# Interface substitutions in a minibinder against a NIPSNAP domain-containing protein

The target is a NIPSNAP domain-containing protein from Mycobacteriales.

Target sequence: MADQRIHIVDRVTTEPGRGRAFADAYLSDYVPQAVRTGMTLDRVLVSPPVWLEDDGNTVTAIWTVSGHEQWWQTAIARRFDAGFADFWDRVEPMVAQRSRSMAATAESVEDLCRV

Starting binder sequence: ETLAEEKAQQAKDLIEELLLFLVIILKYAHAMGLKDVMEKIMEFFAAYEKGDKERIIEVLEEIADMMEPIDKETADYLRIFVKDLKKLQ

Predicted structure:
């Protein structure tokens, strides 16, 4: 049974003292619009698991799509919907660094790329 | 982070999305017997592995041109990725 799932991983390091505010904004503003494109939210993680005042937290969001077709549809929807860019613009003062990765389980990579 | 470092991270993230997009096109090209498209996509992967930034853009534009008569919407989306990548350089 081949696993065709693709994961989208947002990783955000916040400015000092802004971890909770960013996490709240992500959950209230980003998540609903991303779900509407068809993505499934696995979890949002905060590290360290305490809200820091004098340092930033790292907030990691893990999303799943069921395969290449769903990934394509959601990627295009997100890329051309201004709401996603508007979110990142609004939270920019809280964000020290962010990245986004496309991932799969190690054992599924060969099957995902098989032609 | 400096502005240059921020743009570099955004470009890296965008290219990772493009790698998945190109895998999808490769599967389609294989199913449809489009050998020229498959070969050009393999040129993209080779350029990516070498870190050849100028070649990456050149090949991506070539793929878009090849896809224009086959699937115009795909070609149009590829060109938008190219436009965004150029803005981050």
């Amino acid at each position: 049974m081949a696993d065709q799932r693709i994961h989208i991983v947002d990783r955000v390091t916040t400015e000092p003292g802004r971890g909770r505010a960013f996490a709240d904004a992500y959950l209230s503003d980003y998540v609903p619009q991303a779900v509407r494109t068809g993505m499934t939210l696995d979890r949002v993680l905060v590290s360290p698991p305490v809200w820091l005042e004098d340092d930033g937290n790292t907030v990691t969001a893990i999303w799943t799509v069921s395969g290449h077709e769903q990934w394509w549809q959601t990627a295009i929807a997100r890329r051309f919907d201004a709401g996603f860019a508007d979110f990142w613009d609004r939270v920019e003062p809280m964000v020290a660094q962010r990245s986004r990765s496309m991932a799969a389980t190690a054992e599924s990579v060969e099957d995902l790329c098989r032609v | 982070e400096t502005l240059a470092e921020e743009k570099a991270q955004q470009a890296k993230d965008l290219i990772e999305e493009l790698l998945l997009f190109l895998v999808i096109i490769l599967k389609y090209a294989h199913a449809m017997g489009l050998k020229d498209v498959m070969e050009k996509i393999m040129e993209f992967f080779a350029a990516y592995e070498k870190g050849d930034k100028e070649r990456i853009i050149e090949v991506l534009e070539e793929i878009a041109d090849m896809m224009e008569p086959i699937d115009k919407e795909t070609a149009d989306y590829l060109r938008i990725f190219v436009k965004d990548l150029k803005k981050l350089q």

All structures and effects on binding described here are computed rather than measured.

## The target's helical face

The first candidate carries I25L in binder helix 1, and its predicted binding is much stronger than that of the starting design. Both side chains rest against target W72, but new contacts appear elsewhere: binder E17 forms a salt bridge with target R79, and binder E73 and D76 reach target I76 and F80, respectively. Leucine branches farther from the backbone and suits a helix better, which may let the binder settle more closely. This candidate becomes the running best.

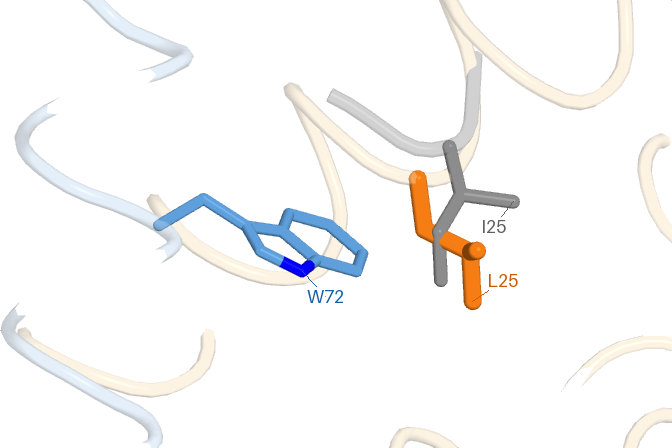
I25L beside target W72, with the old side chain in gray, the new one in orange and the target in blue. Only one of the repeated predictions is pictured each time, with dashes for its possible hydrogen bonds; the text goes by what most predictions agree on, which may be fewer bonds.

With L25M+K27F, predicted binding is much weaker. In the running best, these helix 1 residues touch target W72 and hydrogen-bond to the backbone of target R114, respectively. The candidate cannot be placed reliably on the target, so its contacts are unknown. A phenylalanine side chain cannot donate that hydrogen bond, but either substitution could be responsible, and neither is kept.

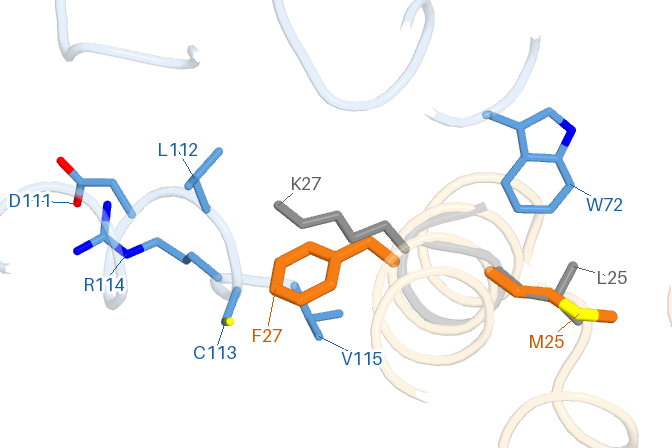
L25M+K27F overlaid on the earlier design's pose, near target W72 and D111 to V115.

D13E+Y77M makes predicted binding much weaker and is set aside. On binder helix 1, E13 keeps the hydrogen bond to the target R100 backbone but no longer packs against that residue. On helix 4, M77 retains target I76 and R79 while losing A75. Binder Q9 also leaves target S99, and binder E73 and D76 leave target F80. The longer acid, the missing ring or both may loosen the fit.

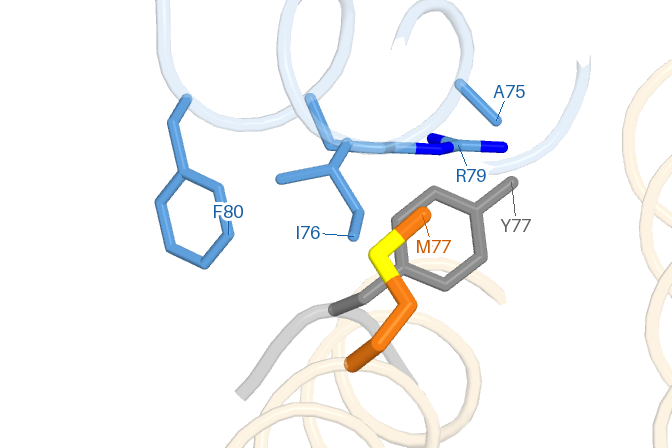
Y77M with target A75, I76, R79 and F80.

F21V, in helix 1, leaves predicted binding about the same. Valine still meets target W71 and W72 but falls short of I76. Binder L25 loses target W72 as binder Y77 gains it, and binder E73 and D76 lose target F80. The interface seems able to rearrange around a smaller hydrophobic residue here. The running best keeps F21.

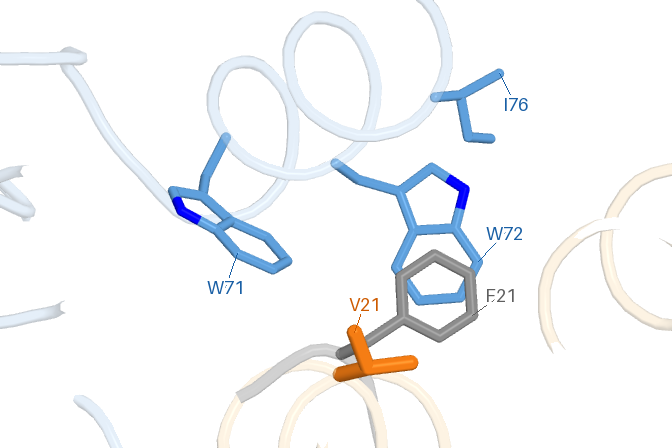
F21V with target W71, W72 and I76.

For E17L+D76H, predicted binding is much weaker, and the pair is dropped. Before the change, E17 on binder helix 1 lies against target W71 and M102 and pairs with R79, while D76 on helix 4 touches target F80. No dependable bound structure emerges afterward. Removing two acids near a target arginine plausibly costs electrostatic attraction, though this candidate cannot separate their effects.

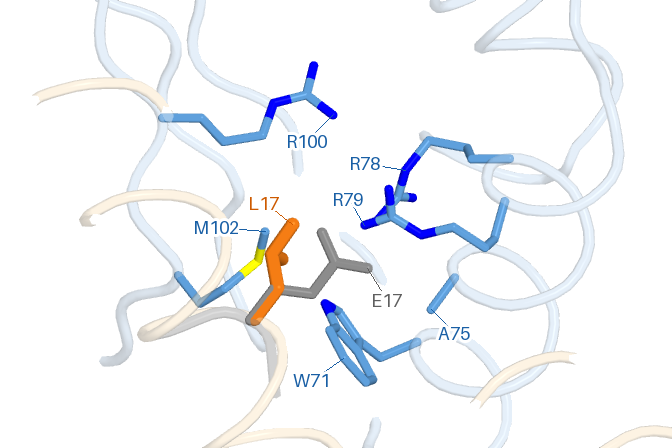
E17L overlaid on the earlier design's pose, among target residues including W71, R79 and M102.

## Around target H68, W71 and W72

Y28K gives stronger predicted binding. The tyrosine, on binder helix 1, has no lasting contact with the target, whereas lysine forms a salt bridge with target E69 and lies along W72. Lysine appears to suit this site because its hydrocarbon stem can cover an aromatic ring while its charged tip reaches an acid. Although binder V23 loses target C113, Y28K joins I25L in the running best.

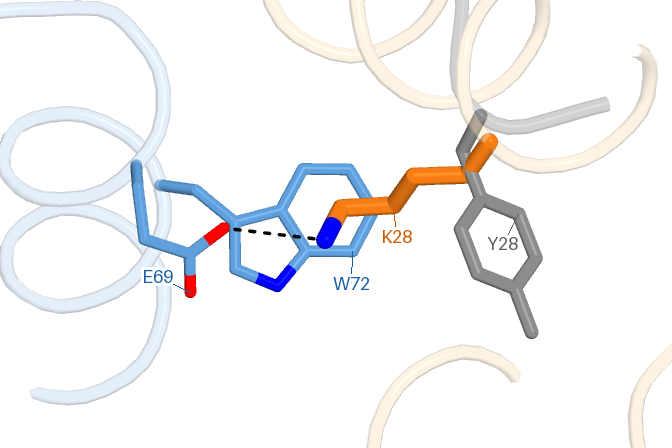
Y28K with target E69 and W72.

Predicted binding is weaker with F21L+Y77V, which is not retained. Binder L21 holds target W71 and W72 but loses I76. Binder V77 touches only target I76, where tyrosine also covers A75, R79 and F80. Binder L25 and K28 lose their target contacts, while binder E17 gains a salt bridge to target R78 and binder V23 regains target C113. Since a smaller residue is tolerated in F21V, the missing tyrosine is the likelier cause, although it is not isolated.

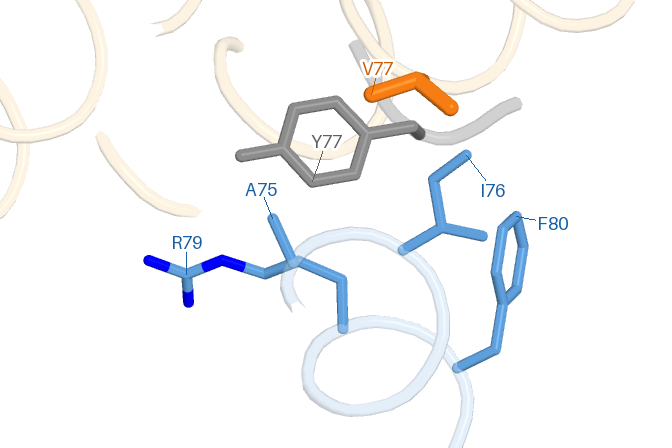
Y77V with target A75, I76, R79 and F80.

Shortening a helix 1 side chain through I24V weakens predicted binding. Isoleucine sits among target H68, W71 and W72, and valine, one carbon smaller, no longer reaches W71. Binder F81 also parts from target R79. The full length of isoleucine seems to help fill this aromatic site, and I24 stays.

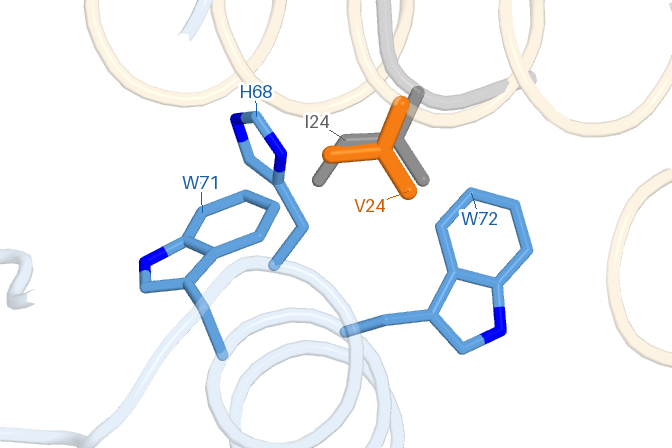
I24V with target H68, W71 and W72.

The candidate Q10E+I24T shows weaker predicted binding and is discarded. On binder helix 1, Q10 only grazes target R98, and glutamate there finds no stable partner. Binder T24 hydrogen-bonds to target H68 and still touches W72 but, like valine, misses W71. Binder F81 again leaves target R79, and binder E6 is no longer near the similarly charged target E92. The resemblance to I24V suggests lost packing at position 24, without excluding an effect of Q10E.

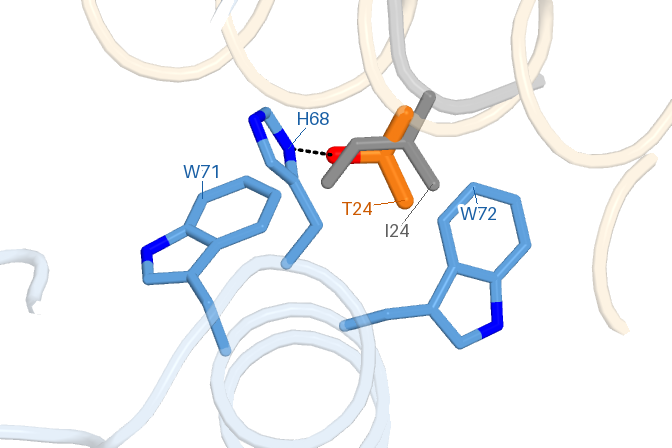
I24T with target H68, W71 and W72.

When L20W+F81Y is introduced, predicted binding becomes much weaker. L20 on binder helix 1 fits against target I6, W71 and M102; tryptophan gives up M102 and extends to target H68 and L112. Nearby, binder E17 loses target M102 and trades its salt bridge with target R79 for one with R78. On helix 4, Y81 touches target R79 as phenylalanine does. The bulky indole may therefore be displacing E17, and neither substitution is carried forward.

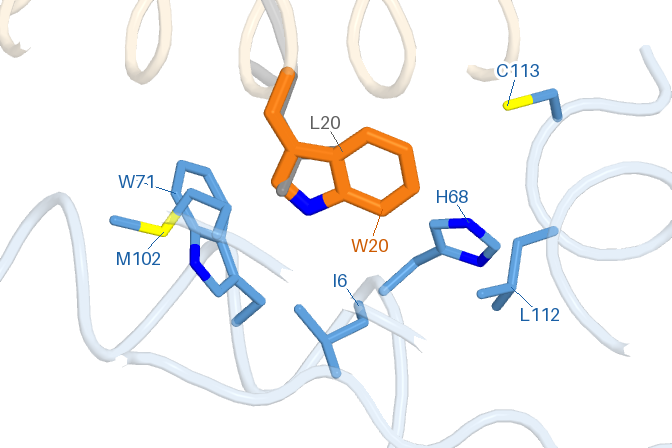
L20W among target I6, H68, W71, M102, L112 and C113.

## The target's strand and neighboring helices

E6K, early in helix 1, strengthens predicted binding and enters the running best. The original glutamate places a negative charge close to target E92. Lysine instead forms a salt bridge with that residue and hydrogen-bonds to the backbone of target V95. The gain probably comes from turning a repulsion into an attraction.

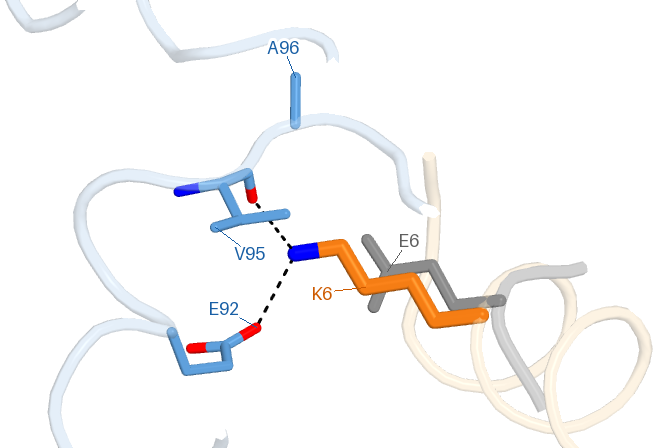
E6K with target E92, V95 and A96.

L20F+I24K yields weaker predicted binding and is not adopted. Binder F20 keeps the partners of leucine and adds target H68. Binder K24 pairs with target E69 but loses W71, as valine and threonine do. Farther along helix 1, K27 loses its hydrogen bond and packing with target H68, and binder H30 leaves target V115. Crowding near H68, poorer coverage of W71 or both may outweigh the new salt bridge.

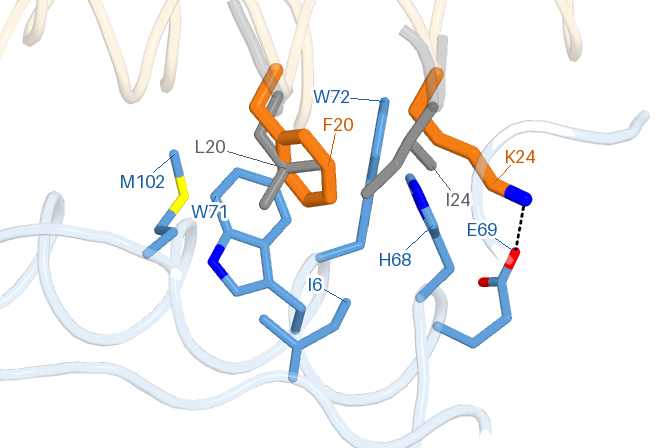
L20F+I24K with target I6, H68, E69, W71, W72 and M102.

With E17A, predicted binding is much weaker. Alanine cannot form the salt bridge to target R79 and only brushes target W71 and M102. The disturbance spreads: binder K6 and K27 lose hydrogen bonds to target V95 and H68, respectively, and K27 leaves target V115. Glutamate seems to anchor helix 1 through both its charge and its length, consistent with the result for E17L+D76H. It remains in the running best.

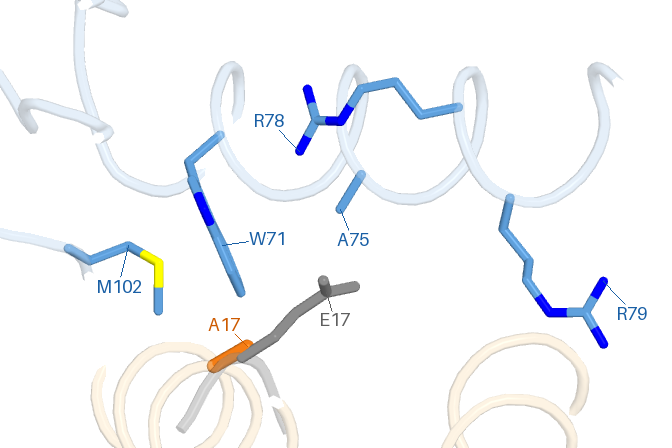
E17A with target W71, A75, R78, R79 and M102.

Combining E1S+F81G makes predicted binding stronger. In the binder's N-terminal loop, glutamate only skims target A96, whereas serine hydrogen-bonds to target Q97. In helix 4, glycine gives up the contact of F81 with target R79, and binder L20 also loses target I6. The new hydrogen bond may help, but the contacts do not show whether removing the ring helps or is merely tolerated. Both substitutions pass into the running best.

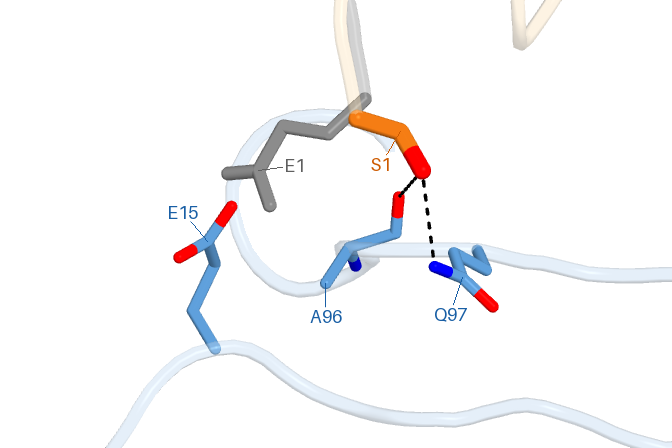
E1S with target E15, A96 and Q97.

## Flanks and center of the interface

The charge reversal E73R in helix 4 leaves predicted binding essentially unchanged. Glutamate touches target I76 and F80, while arginine touches only F80. Neither forms a salt bridge with the target, which may explain why the sign of the charge matters little. The running best retains E73.

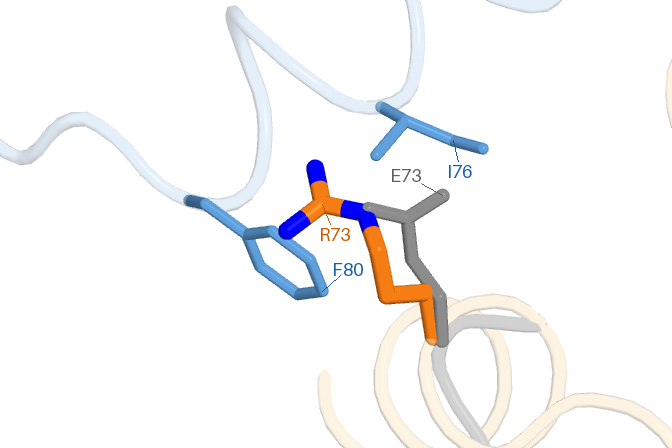
E73R with target I76 and F80.

On its own, I24T results in weaker predicted binding and is not kept. Threonine again gains a hydrogen bond to target H68 and loses W71. Binder K27 loses its own hydrogen bond to H68 and shifts from target V115 to C113, while binder Y77 leaves target F80. A polar contact apparently does not make up for the hydrophobic packing of isoleucine.

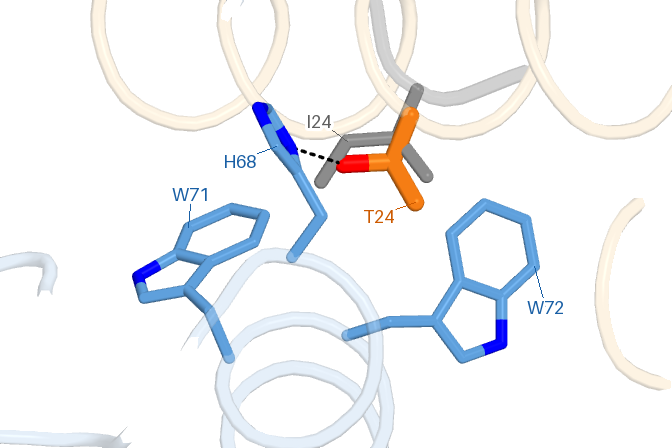
I24T beside target H68, W71 and W72.

Predicted binding is about the same with E16A. Both glutamate and alanine make only marginal contact with target M102, so this helix 1 side chain seems to contribute little, unlike its neighbor E17. The substitution is not carried forward.

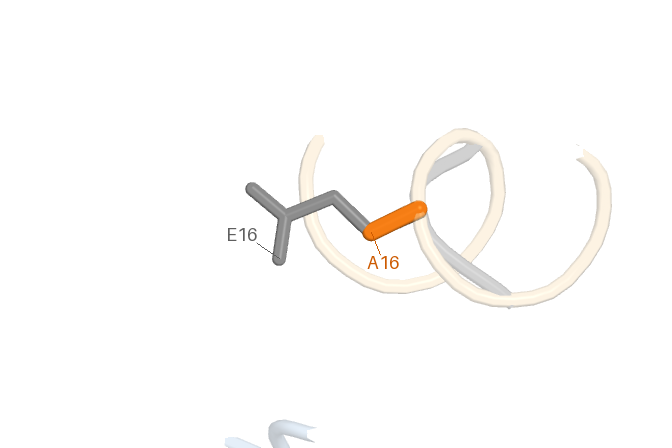
E16A, with no target residue close enough to be drawn.

D13Y leads to weaker predicted binding, so aspartate stays. It sits against target S99 and R100 and hydrogen-bonds to the R100 backbone. Tyrosine spreads over target R100, S101 and M102 without that bond or the S99 contact. Binder K6 also loses its hydrogen bond to target V95, and binder Y77 leaves target F80. A short polar side chain seems to match this strand better than a large ring.

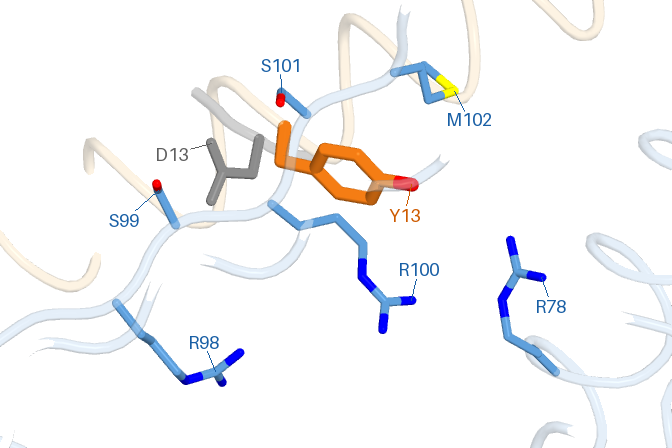
D13Y with target R78 and R98 to M102.

For S1I+D13Q, predicted binding is weaker, and the pair is left out. Binder I1 cannot make serine's hydrogen bond to target Q97 and scarcely reaches it. Binder Q13, like glutamate earlier, keeps the bond to the target R100 backbone but loses the packing there, and binder Q9 again leaves target S99. Binder K6 loses its links to target E92 and V95. Either substitution may loosen the start of helix 1 from the strand.

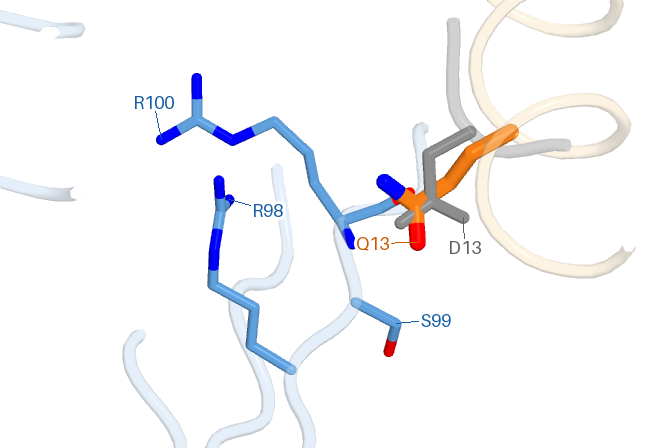
D13Q with target R98, S99 and R100.

## The whole interface

The best design overall carries E1S+E6K+I25L+Y28K+F81G. Its predicted binding is much stronger than that of the starting design, and its interface is modelled with confidence.

Final binder sequence: STLAEKKAQQAKDLIEELLLFLVILLKKAHAMGLKDVMEKIMEFFAAYEKGDKERIIEVLEEIADMMEPIDKETADYLRIGVKDLKKLQ

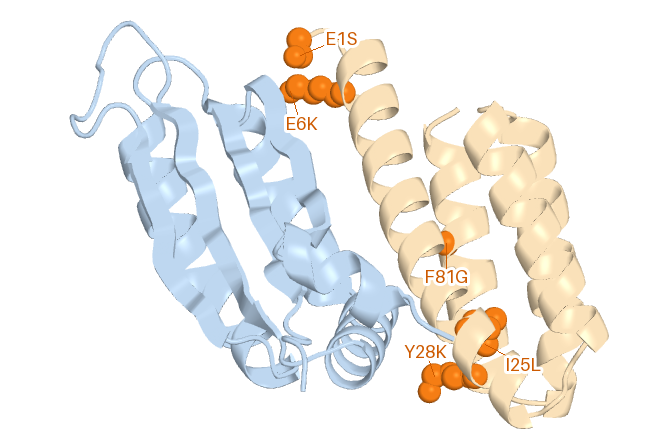
The final complex, with the target in pale blue, the binder in pale orange and the side chains that differ from the start as orange spheres.

The predictions favor a closely fitted hydrophobic face on binder helix 1, with L20, F21, I24 and L25 covering the region around target W71 and W72. Leucine is preferred to isoleucine at position 25, and position 21 tolerates valine. On helix 4, the broad ring of Y77 spans target A75, I76, R79 and F80, supported by binder I80 and a salt bridge from binder D84 to target R79.

Around this core, the predictions favor complementary charges: binder K6 opposite target E92, binder E17 opposite target R79, and binder K28 opposite target E69. They also favor side chains that bond to the target backbone, with the short D13 reaching target R100 and the long K27 reaching target L112 and R114. Binder S1 and G81 are supported only as a pair, while positions 16 and 73 appear permissive.

The binder changes to avoid, by these predictions, are an acid at position 6, loss of the acid at 17, and smaller or polar residues at 24. Larger side chains at 13 are also disfavored. Aromatic residues at 20 or 27 and removal of the ring at 77 warrant caution, although that evidence comes only from paired substitutions.